# Fitting a minibinder to an NAD-dependent epimerase/dehydratase

The surface this binder covers is mostly loops, with stretches of helix and strand offering a tryptophan, a leucine and a pair of isoleucines among many polar side chains. It belongs to an NAD-dependent epimerase/dehydratase family protein from Pseudomonadota.

Target sequence: MKILLTGAGGFVGGHLLRTAIETFGHDNVVALTSRELDGVQSVVAKGHDLSQLGPDRFNDIDVLIHAGAFTPKSGQEANDIEACGRNISFTENLLRFQFASLKKVVFTSTLDVYAAAERISESTPLAPATLYGASKLYGEKMVEVFASQRSISHEILRLGHIYGPGEEAYQKILPLTISNILSGKPVQIWGGGEELRSFIYIEDIVSAILKAVTCDTGERVINIVGGAPISIKALVEKLVVISGRSVQVNHQAVSTRGRDFVFDNRLLKKTLLAEEYDFDRGLTAEFNHMLLKLQSVQDH

The starting minibinder, 78 residues long: MNEYIEKVLKAKTVEEFAKVANEVMQEGDAELVKELIRTYAKKSGKSVQEILDSFREDDDDLRAFQLALVIREVIKEE

Here is the predicted structure of the unmutated complex.
Amino acid sequence: MKILLTGAGGFVGGHLLRTAIETFGHDNVVALTSRELDGVQSVVAKGHDLSQLGPDRFNDIDVLIHAGAFTPKSGQEANDIEACGRNISFTENLLRFQFASLKKVVFTSTLDVYAAAERISESTPLAPATLYGASKLYGEKMVEVFASQRSISHEILRLGHIYGPGEEAYQKILPLTISNILSGKPVQIWGGGEELRSFIYIEDIVSAILKAVTCDTGERVINIVGGAPISIKALVEKLVVISGRSVQVNHQAVSTRGRDFVFDNRLLKKTLLAEEYDFDRGLTAEFNHMLLKLQSVQDH
Amino acid sequence: MNEYIEKVLKAKTVEEFAKVANEVMQEGDAELVKELIRTYAKKSGKSVQEILDSFREDDDDLRAFQLALVIREVIKEE
């Protein structure tokens, strides 16, 4: 079984590539990348420009894992017309290849496609609020049409908030809180810190995606998301305990409250991920990764 | 003049404003953050609601999420 992986240079893609090679063998995993990657069979398309590749380039590929996309790091990037448009054009250009042996497409999408709701499931109405969400939803439809026209299998995996080693590339609650603890700075809790967040471990994401490669779930769309919500306050308390450090935690008086992100993940549990990784162990892994990374920089 | 107010007056984009505001948020000075928001609104010609619309409500960007809480507080005060 030969697998083509897009997006191998990103947070999810890097973990996915490593585990795919371990699971399927080096000779069976090909990365389509914007730059050369060491230790992997790669096809390099600088600037995501596929025009230099012949239409038969991927005729030996049995499964496409399309995880490559512009992923915004801010609200303004989420509505960047050109960057979000490239998500559409890259997917279109990728799907124009012959793929003469293709049996399945696994497409990574986003929870940003859903309308706001107190509890989100796969049946929640779709109403993306950003160009990013819209671009990924369009990609979902392109994959569905492509798979239907070729009578091949497909799976749409809508990814939730991923945590774990490597998340520090993003300005998210976990890496920012850990960074303050490691640098001896106070942790600020704005308002009551009662907003609920749902996290899924990076290795659980990878496990679910790779299981979708070999498993026919009978489901068109599965949310890959944590089912055990935690408040910002409780999360900070866990990180302080994990750190073993004396941490000043300041409570800032703000009367406004953010939205909760709570999900029904029963479909995930039935299909691609029977058990989530233990949250305290996952937080510890992220903390220790950042600690070791900081120590490496300080030693130089 | 406060050095953070000077930086916001020089900010050319919402990202530059947000970077300065987030530094003050890490220091925990809520009233100065509110002043920076109002300063940027006046300087940029944007309403505070337009500034808020530049930020996602989800937690993809903690700095954006927390800053949005304070921006909403400013809107409520107006």

Every structure and outcome here is computed, not measured. Each variant is compared with the baseline, the best design so far. Target residues are labelled as such, and all others are the binder's.

## D58S and R72K

Problem: Loop residue D58 sits near another acid, target D112. What happens with serine here and lysine at 72 in helix 5?

Solution: D58S with R72K leaves the prediction about level, so the baseline stays. Serine removes the like-charge pairing but only grazes target F261, which aspartate packs against. Lysine rests on target T256 as arginine does.

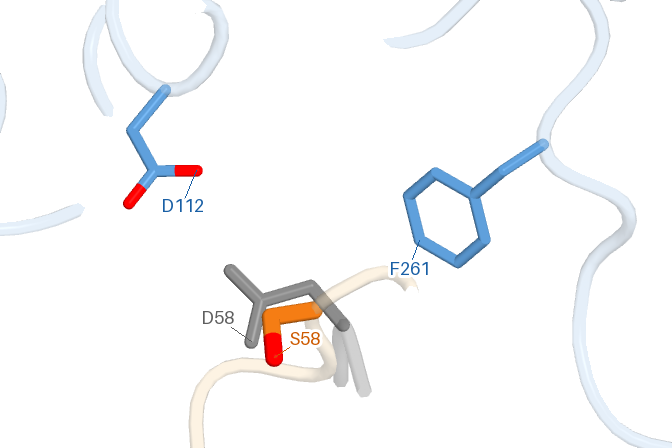
D58S beside target D112 and F261, with the old side chain gray, the new one orange and target residues blue, as in all close-ups. Each close-up shows one of several predicted models, with close polar atoms joined by dashes; a bond that most other predictions lack is treated as absent in the text.

## F65H

Problem: F65 in helix 5 lies against target E195, I232 and G258. Does a polar ring suit this spot?

Solution: F65H brings a predicted gain and becomes the baseline. Histidine keeps the first two contacts and adds a hydrogen bond to target R197, while E57 bonds to the backbone of target R259. A ring that can both pack and hydrogen-bond probably suits these partly charged surroundings.

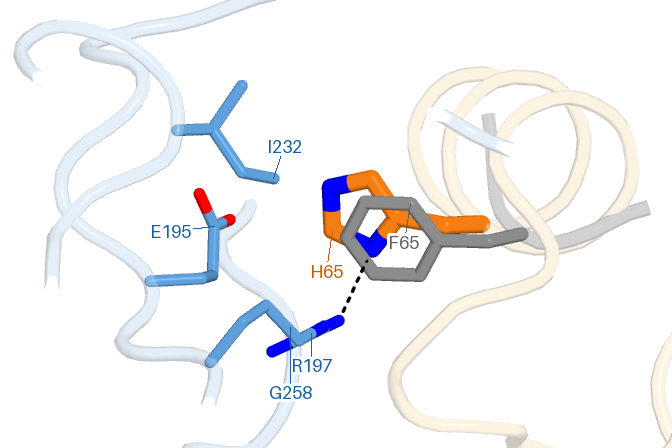
F65H with target E195, R197, I232 and G258.

## R72A

Problem: How much side chain does position 72 need?

Solution: R72A comes out behind in the prediction and is dropped. Alanine hardly reaches target T256, and E57 and D59 lose hydrogen bonds. Since lysine preserves the T256 contact, a long side chain may matter more than arginine's particular tip.

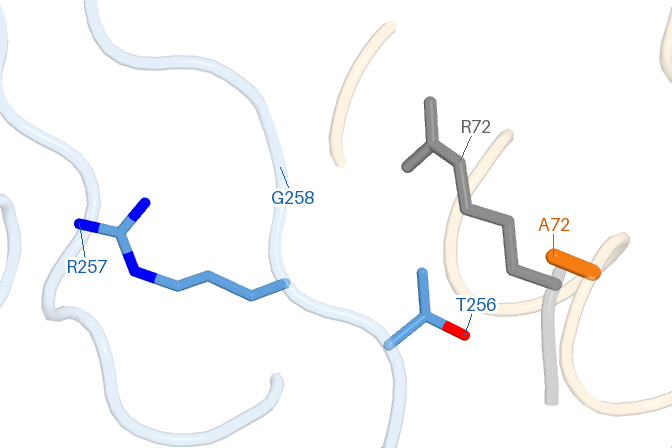
R72A with target T256, R257 and G258.

## L62V and L69V

Problem: Can valine stand in for two leucines of helix 5?

Solution: L62V with L69V gives a large predicted loss, and both leucines stay. V62 holds target I173 but loses L176. V69 trades target W190 and R257 for V254 and T256. Shorter side chains seem to lack the reach, though either substitution could be responsible.

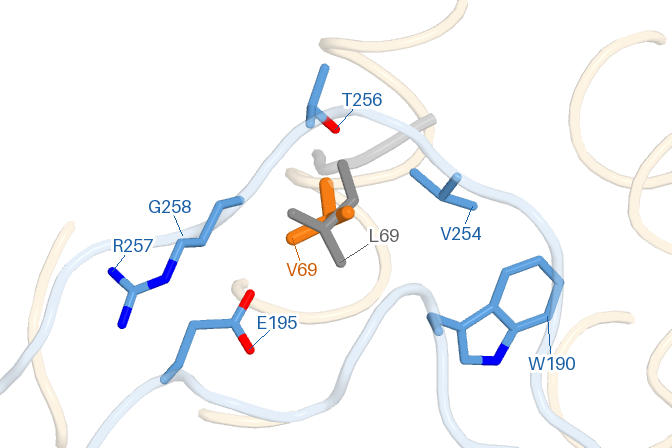
L69V with target W190, E195, V254 and T256 to G258.

## R72Q and E73R

Problem: E73 in helix 5 hydrogen-bonds to target S255 and the backbone of target T256. What if its charge is reversed and its neighbour's removed?

Solution: With R72Q and E73R, the modelled interface deteriorates sharply, and neither is kept. Q72 hydrogen-bonds to target T256, but R73 leaves glutamate's partners for target A253. Arginine cannot accept hydrogen bonds as a carboxylate does, a plausible part of the cost.

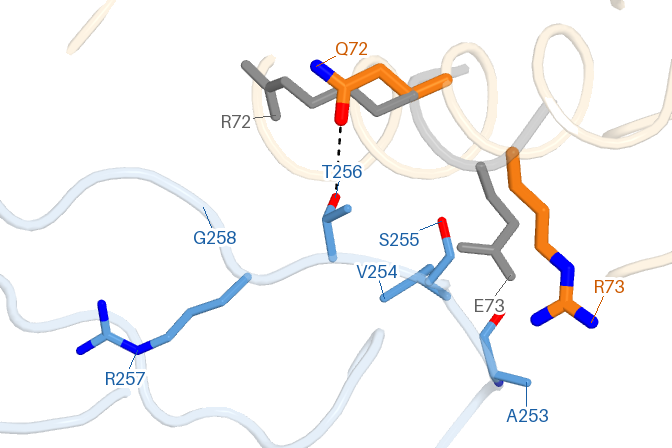
E73R and R72Q with target A253 to G258.

## E27K and L62Y

Problem: What do a charge reversal in helix 2 and an aromatic ring at 62 do?

Solution: E27K with L62Y comes out ahead in the prediction, and both join the baseline. Like glutamate, K27 only brushes target Q188. Y62 keeps target I173 and L176 and extends to K172 and I232. That broader coverage is the likelier cause, although neither substitution is tested alone.

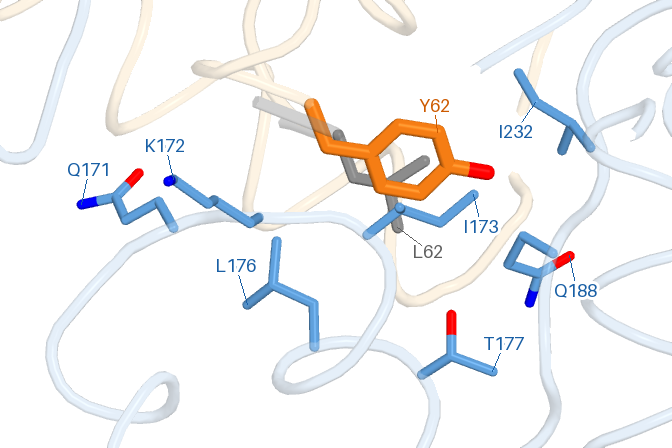
L62Y with target Q171 to I173, L176, T177, Q188 and I232.

## N22Y and D60E

Problem: Loop residue D60 forms a salt bridge with target K172. How does a longer acid fare, alongside tyrosine at 22 in helix 2?

Solution: Predicted affinity is higher with N22Y and D60E, and both are carried forward. E60 gives up the salt bridge for a backbone hydrogen bond to target K172 and packs against target P72, K73 and S74, though it remains near target D112. Position 22 makes no lasting contact either way, which suggests, without proving, that glutamate's extra reach helps.

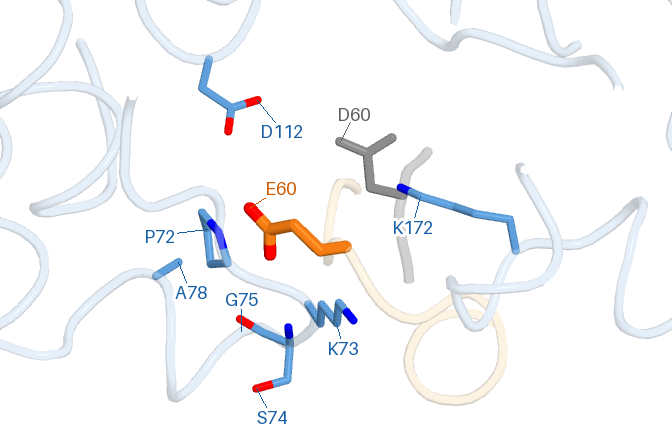
D60E with target P72 to G75, A78, D112 and K172.

## E57H and L69M

Problem: Can histidine replace a loop glutamate while methionine replaces L69?

Solution: E57H with L69M is a predicted loss, so the baseline holds. H57 loses both the packing and the hydrogen bond with target R259. M69 shifts from target W190 and R257 to E195, hinting that hydrophobicity alone is not enough here. Either change could account for the result.

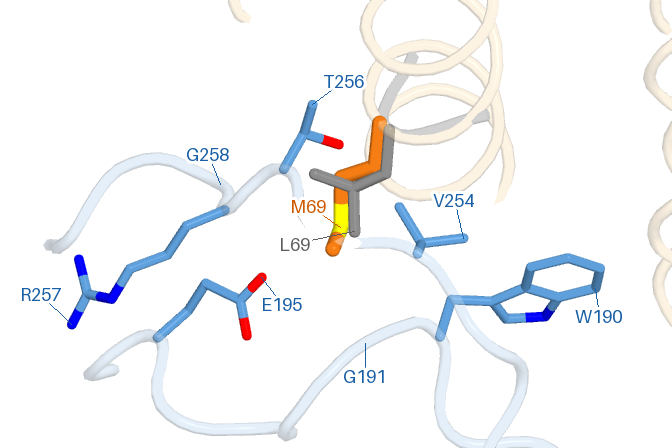
L69M with target W190, G191, E195, V254 and T256 to G258.

## L69R and E73K

Problem: How does the target receive two more positive charges on helix 5?

Solution: L69R with E73K falls far behind in the prediction and is discarded. R69 gains a salt bridge to target E195 and several hydrogen bonds, but stops packing on target W190 and R257. K73 loses the bonds to target S255, and E60 leaves the target's P72 to S74 loop. The new polar contacts apparently cannot repay those losses.

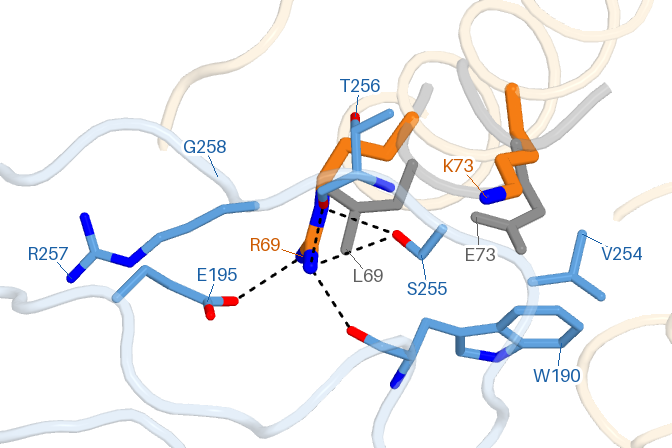
L69R and E73K with target W190, E195 and V254 to G258.

## Q66Y and V70F

Problem: Q66 and V70 in helix 5 both touch target W190. What about aromatic rings there?

Solution: Q66Y with V70F makes predicted affinity much lower, and both are dropped. Each ring packs on the tryptophan, and F70 adds target V254. However, M25 loses target W190 and G28 loses its backbone bond to target Q252. The added bulk may crowd out these neighbours.

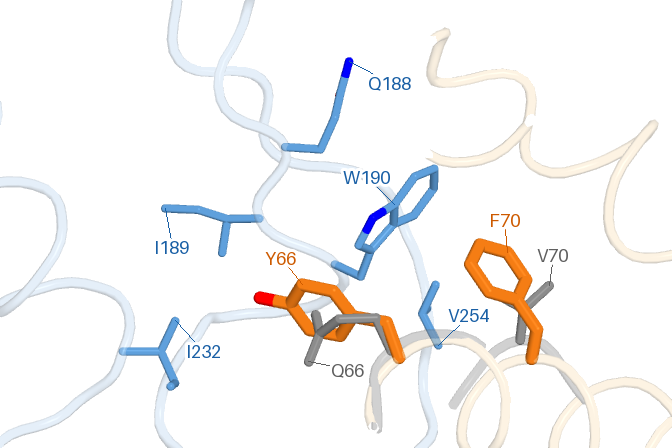
Q66Y and V70F with target Q188 to W190, I232 and V254.

## D59T and E73L

Problem: What follows when a loop acid and a helix acid both become neutral?

Solution: D59T with E73L comes out behind in the prediction, in a different pose, and is not kept. T59 loses aspartate's hydrogen bond to the backbone of target G75. L73 lies on target G85, I88 and S89 instead of S255. The acids may help position the binder, but the move obscures their separate roles.

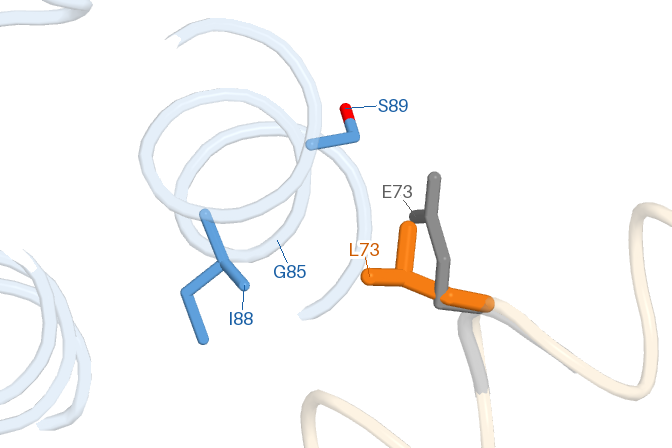
E73L with target G85, I88 and S89, the old binder laid onto the new pose.

## A30G and D61S

Problem: Does trimming A30 in helix 3 and D61 in the loop matter?

Solution: Under A30G and D61S the modelled interface deteriorates, so the baseline stands. G30 scarcely meets target W190, S61 scarcely meets target Q171, and E60 loses target P72 and K73. Even modest packing appears to count, though the two effects cannot be separated.

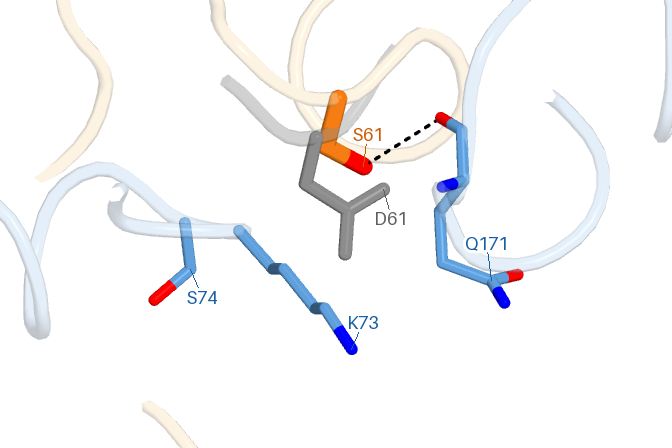
D61S with target K73, S74 and Q171.

## L69Q and V70I

Problem: Can position 69 turn polar while 70 grows by one carbon?

Solution: L69Q with V70I yields a predicted loss and is set aside. Both still pack on target W190, and Q69 adds hydrogen bonds to the target backbone. Yet Q69 loses target R257, and E60 loses its bond to target K172. These contacts offer no clear single cause.

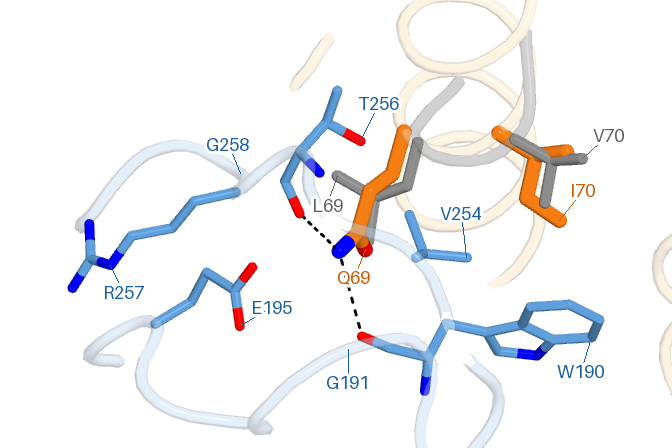
L69Q and V70I with target W190, G191, E195, V254 and T256 to G258.

## E15T

Problem: Does E15 in helix 2 need its charge?

Solution: E15T leaves predicted affinity essentially unchanged, and the baseline keeps glutamate. Threonine rests on target Q76 just as glutamate does, so the charge seems dispensable.

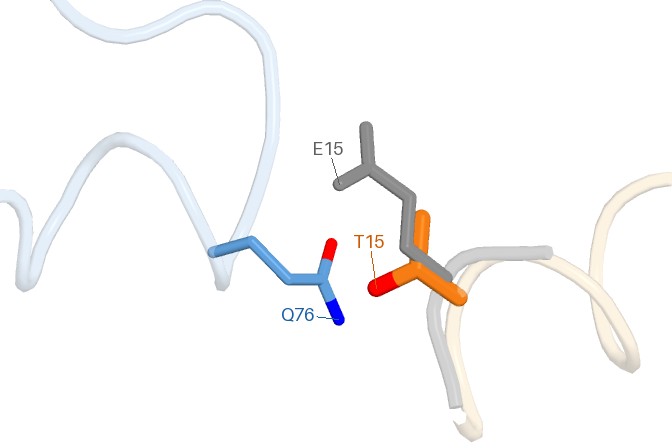
E15T with target Q76.

## R63Y

Problem: R63 in helix 5 lies across target Q171 and L176. Can tyrosine do the same job?

Solution: Predicted affinity is lower with R63Y, so arginine stays. Tyrosine touches the same residues, but Q26 loses hydrogen bonds to target N180 and P186, and D59 loses target G75. The rigid ring may shift how the binder sits.

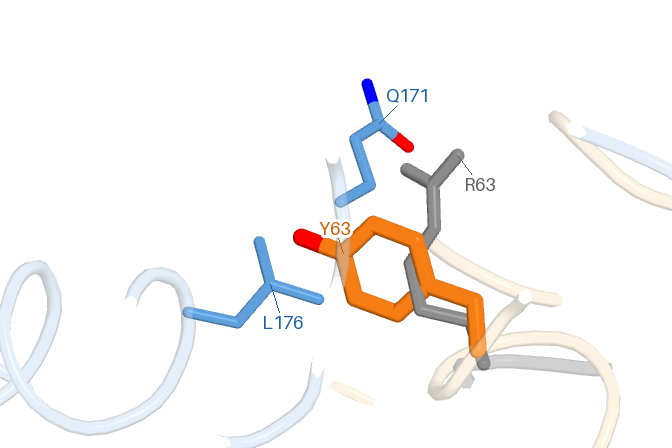
R63Y with target Q171 and L176.

## E15Q and D61K

Problem: What happens when E15 becomes an amide and D61 a base?

Solution: E15Q with D61K produces a large predicted loss, and neither is retained. Q15 adds a hydrogen bond to target Q76. K61 moves from target Q171 to S74, while E60 loses target P72 and K73, as it does in the D61S variant. Given the tolerance for threonine at 15, lysine is the likelier cause.

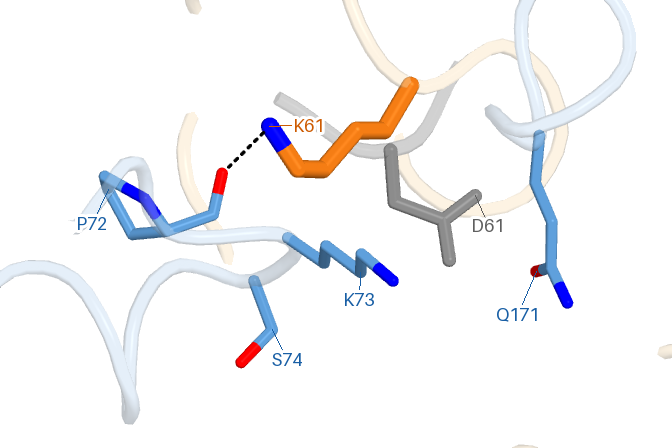
D61K with target P72 to S74 and Q171.

## The overall best design

The best design carries N22Y, E27K, D60E, L62Y and F65H, and comes out far ahead of the start in the prediction, with a confidently modelled interface.

Final sequence: MNEYIEKVLKAKTVEEFAKVAYEVMQKGDAELVKELIRTYAKKSGKSVQEILDSFREDDEDYRAHQLALVIREVIKEE

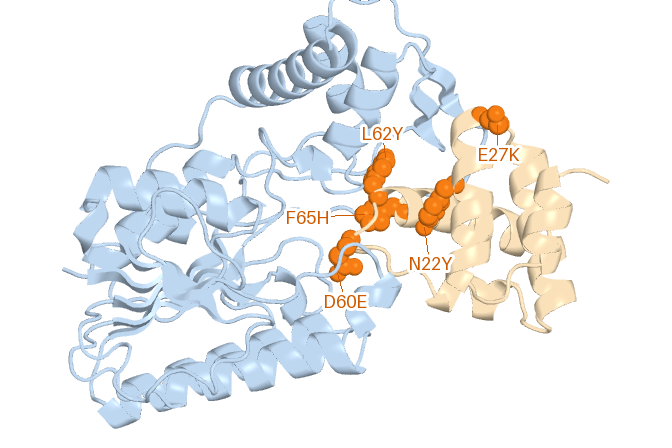
The final complex, target pale blue and binder pale orange, with side chains that differ from the start as orange spheres.

## What this target wants

The predictions favor helix 5 as the core of the interface, with tyrosine at 62 covering target I173, L176 and I232, and flexible arginine at 63. Around target W190 they favor small to medium side chains: M25, A30, Q66, L69 and V70. Histidine is preferred to phenylalanine at 65, although it has no steady contact in the final model.

Along the target's V254 to T256 loop, they favor a long side chain at 72 and a hydrogen-bond acceptor, glutamate, at 73. In the binder's loop they favor keeping E57, D59 and D61, with the longer glutamate at 60.

The predictions argue against paired aromatics at 66 and 70, lysine at 61, and basic or greasy residues at 73. Every variant replacing L69 also falls behind, even with added hydrogen bonds. These warnings come from paired substitutions, so they apply most firmly to the combinations tried.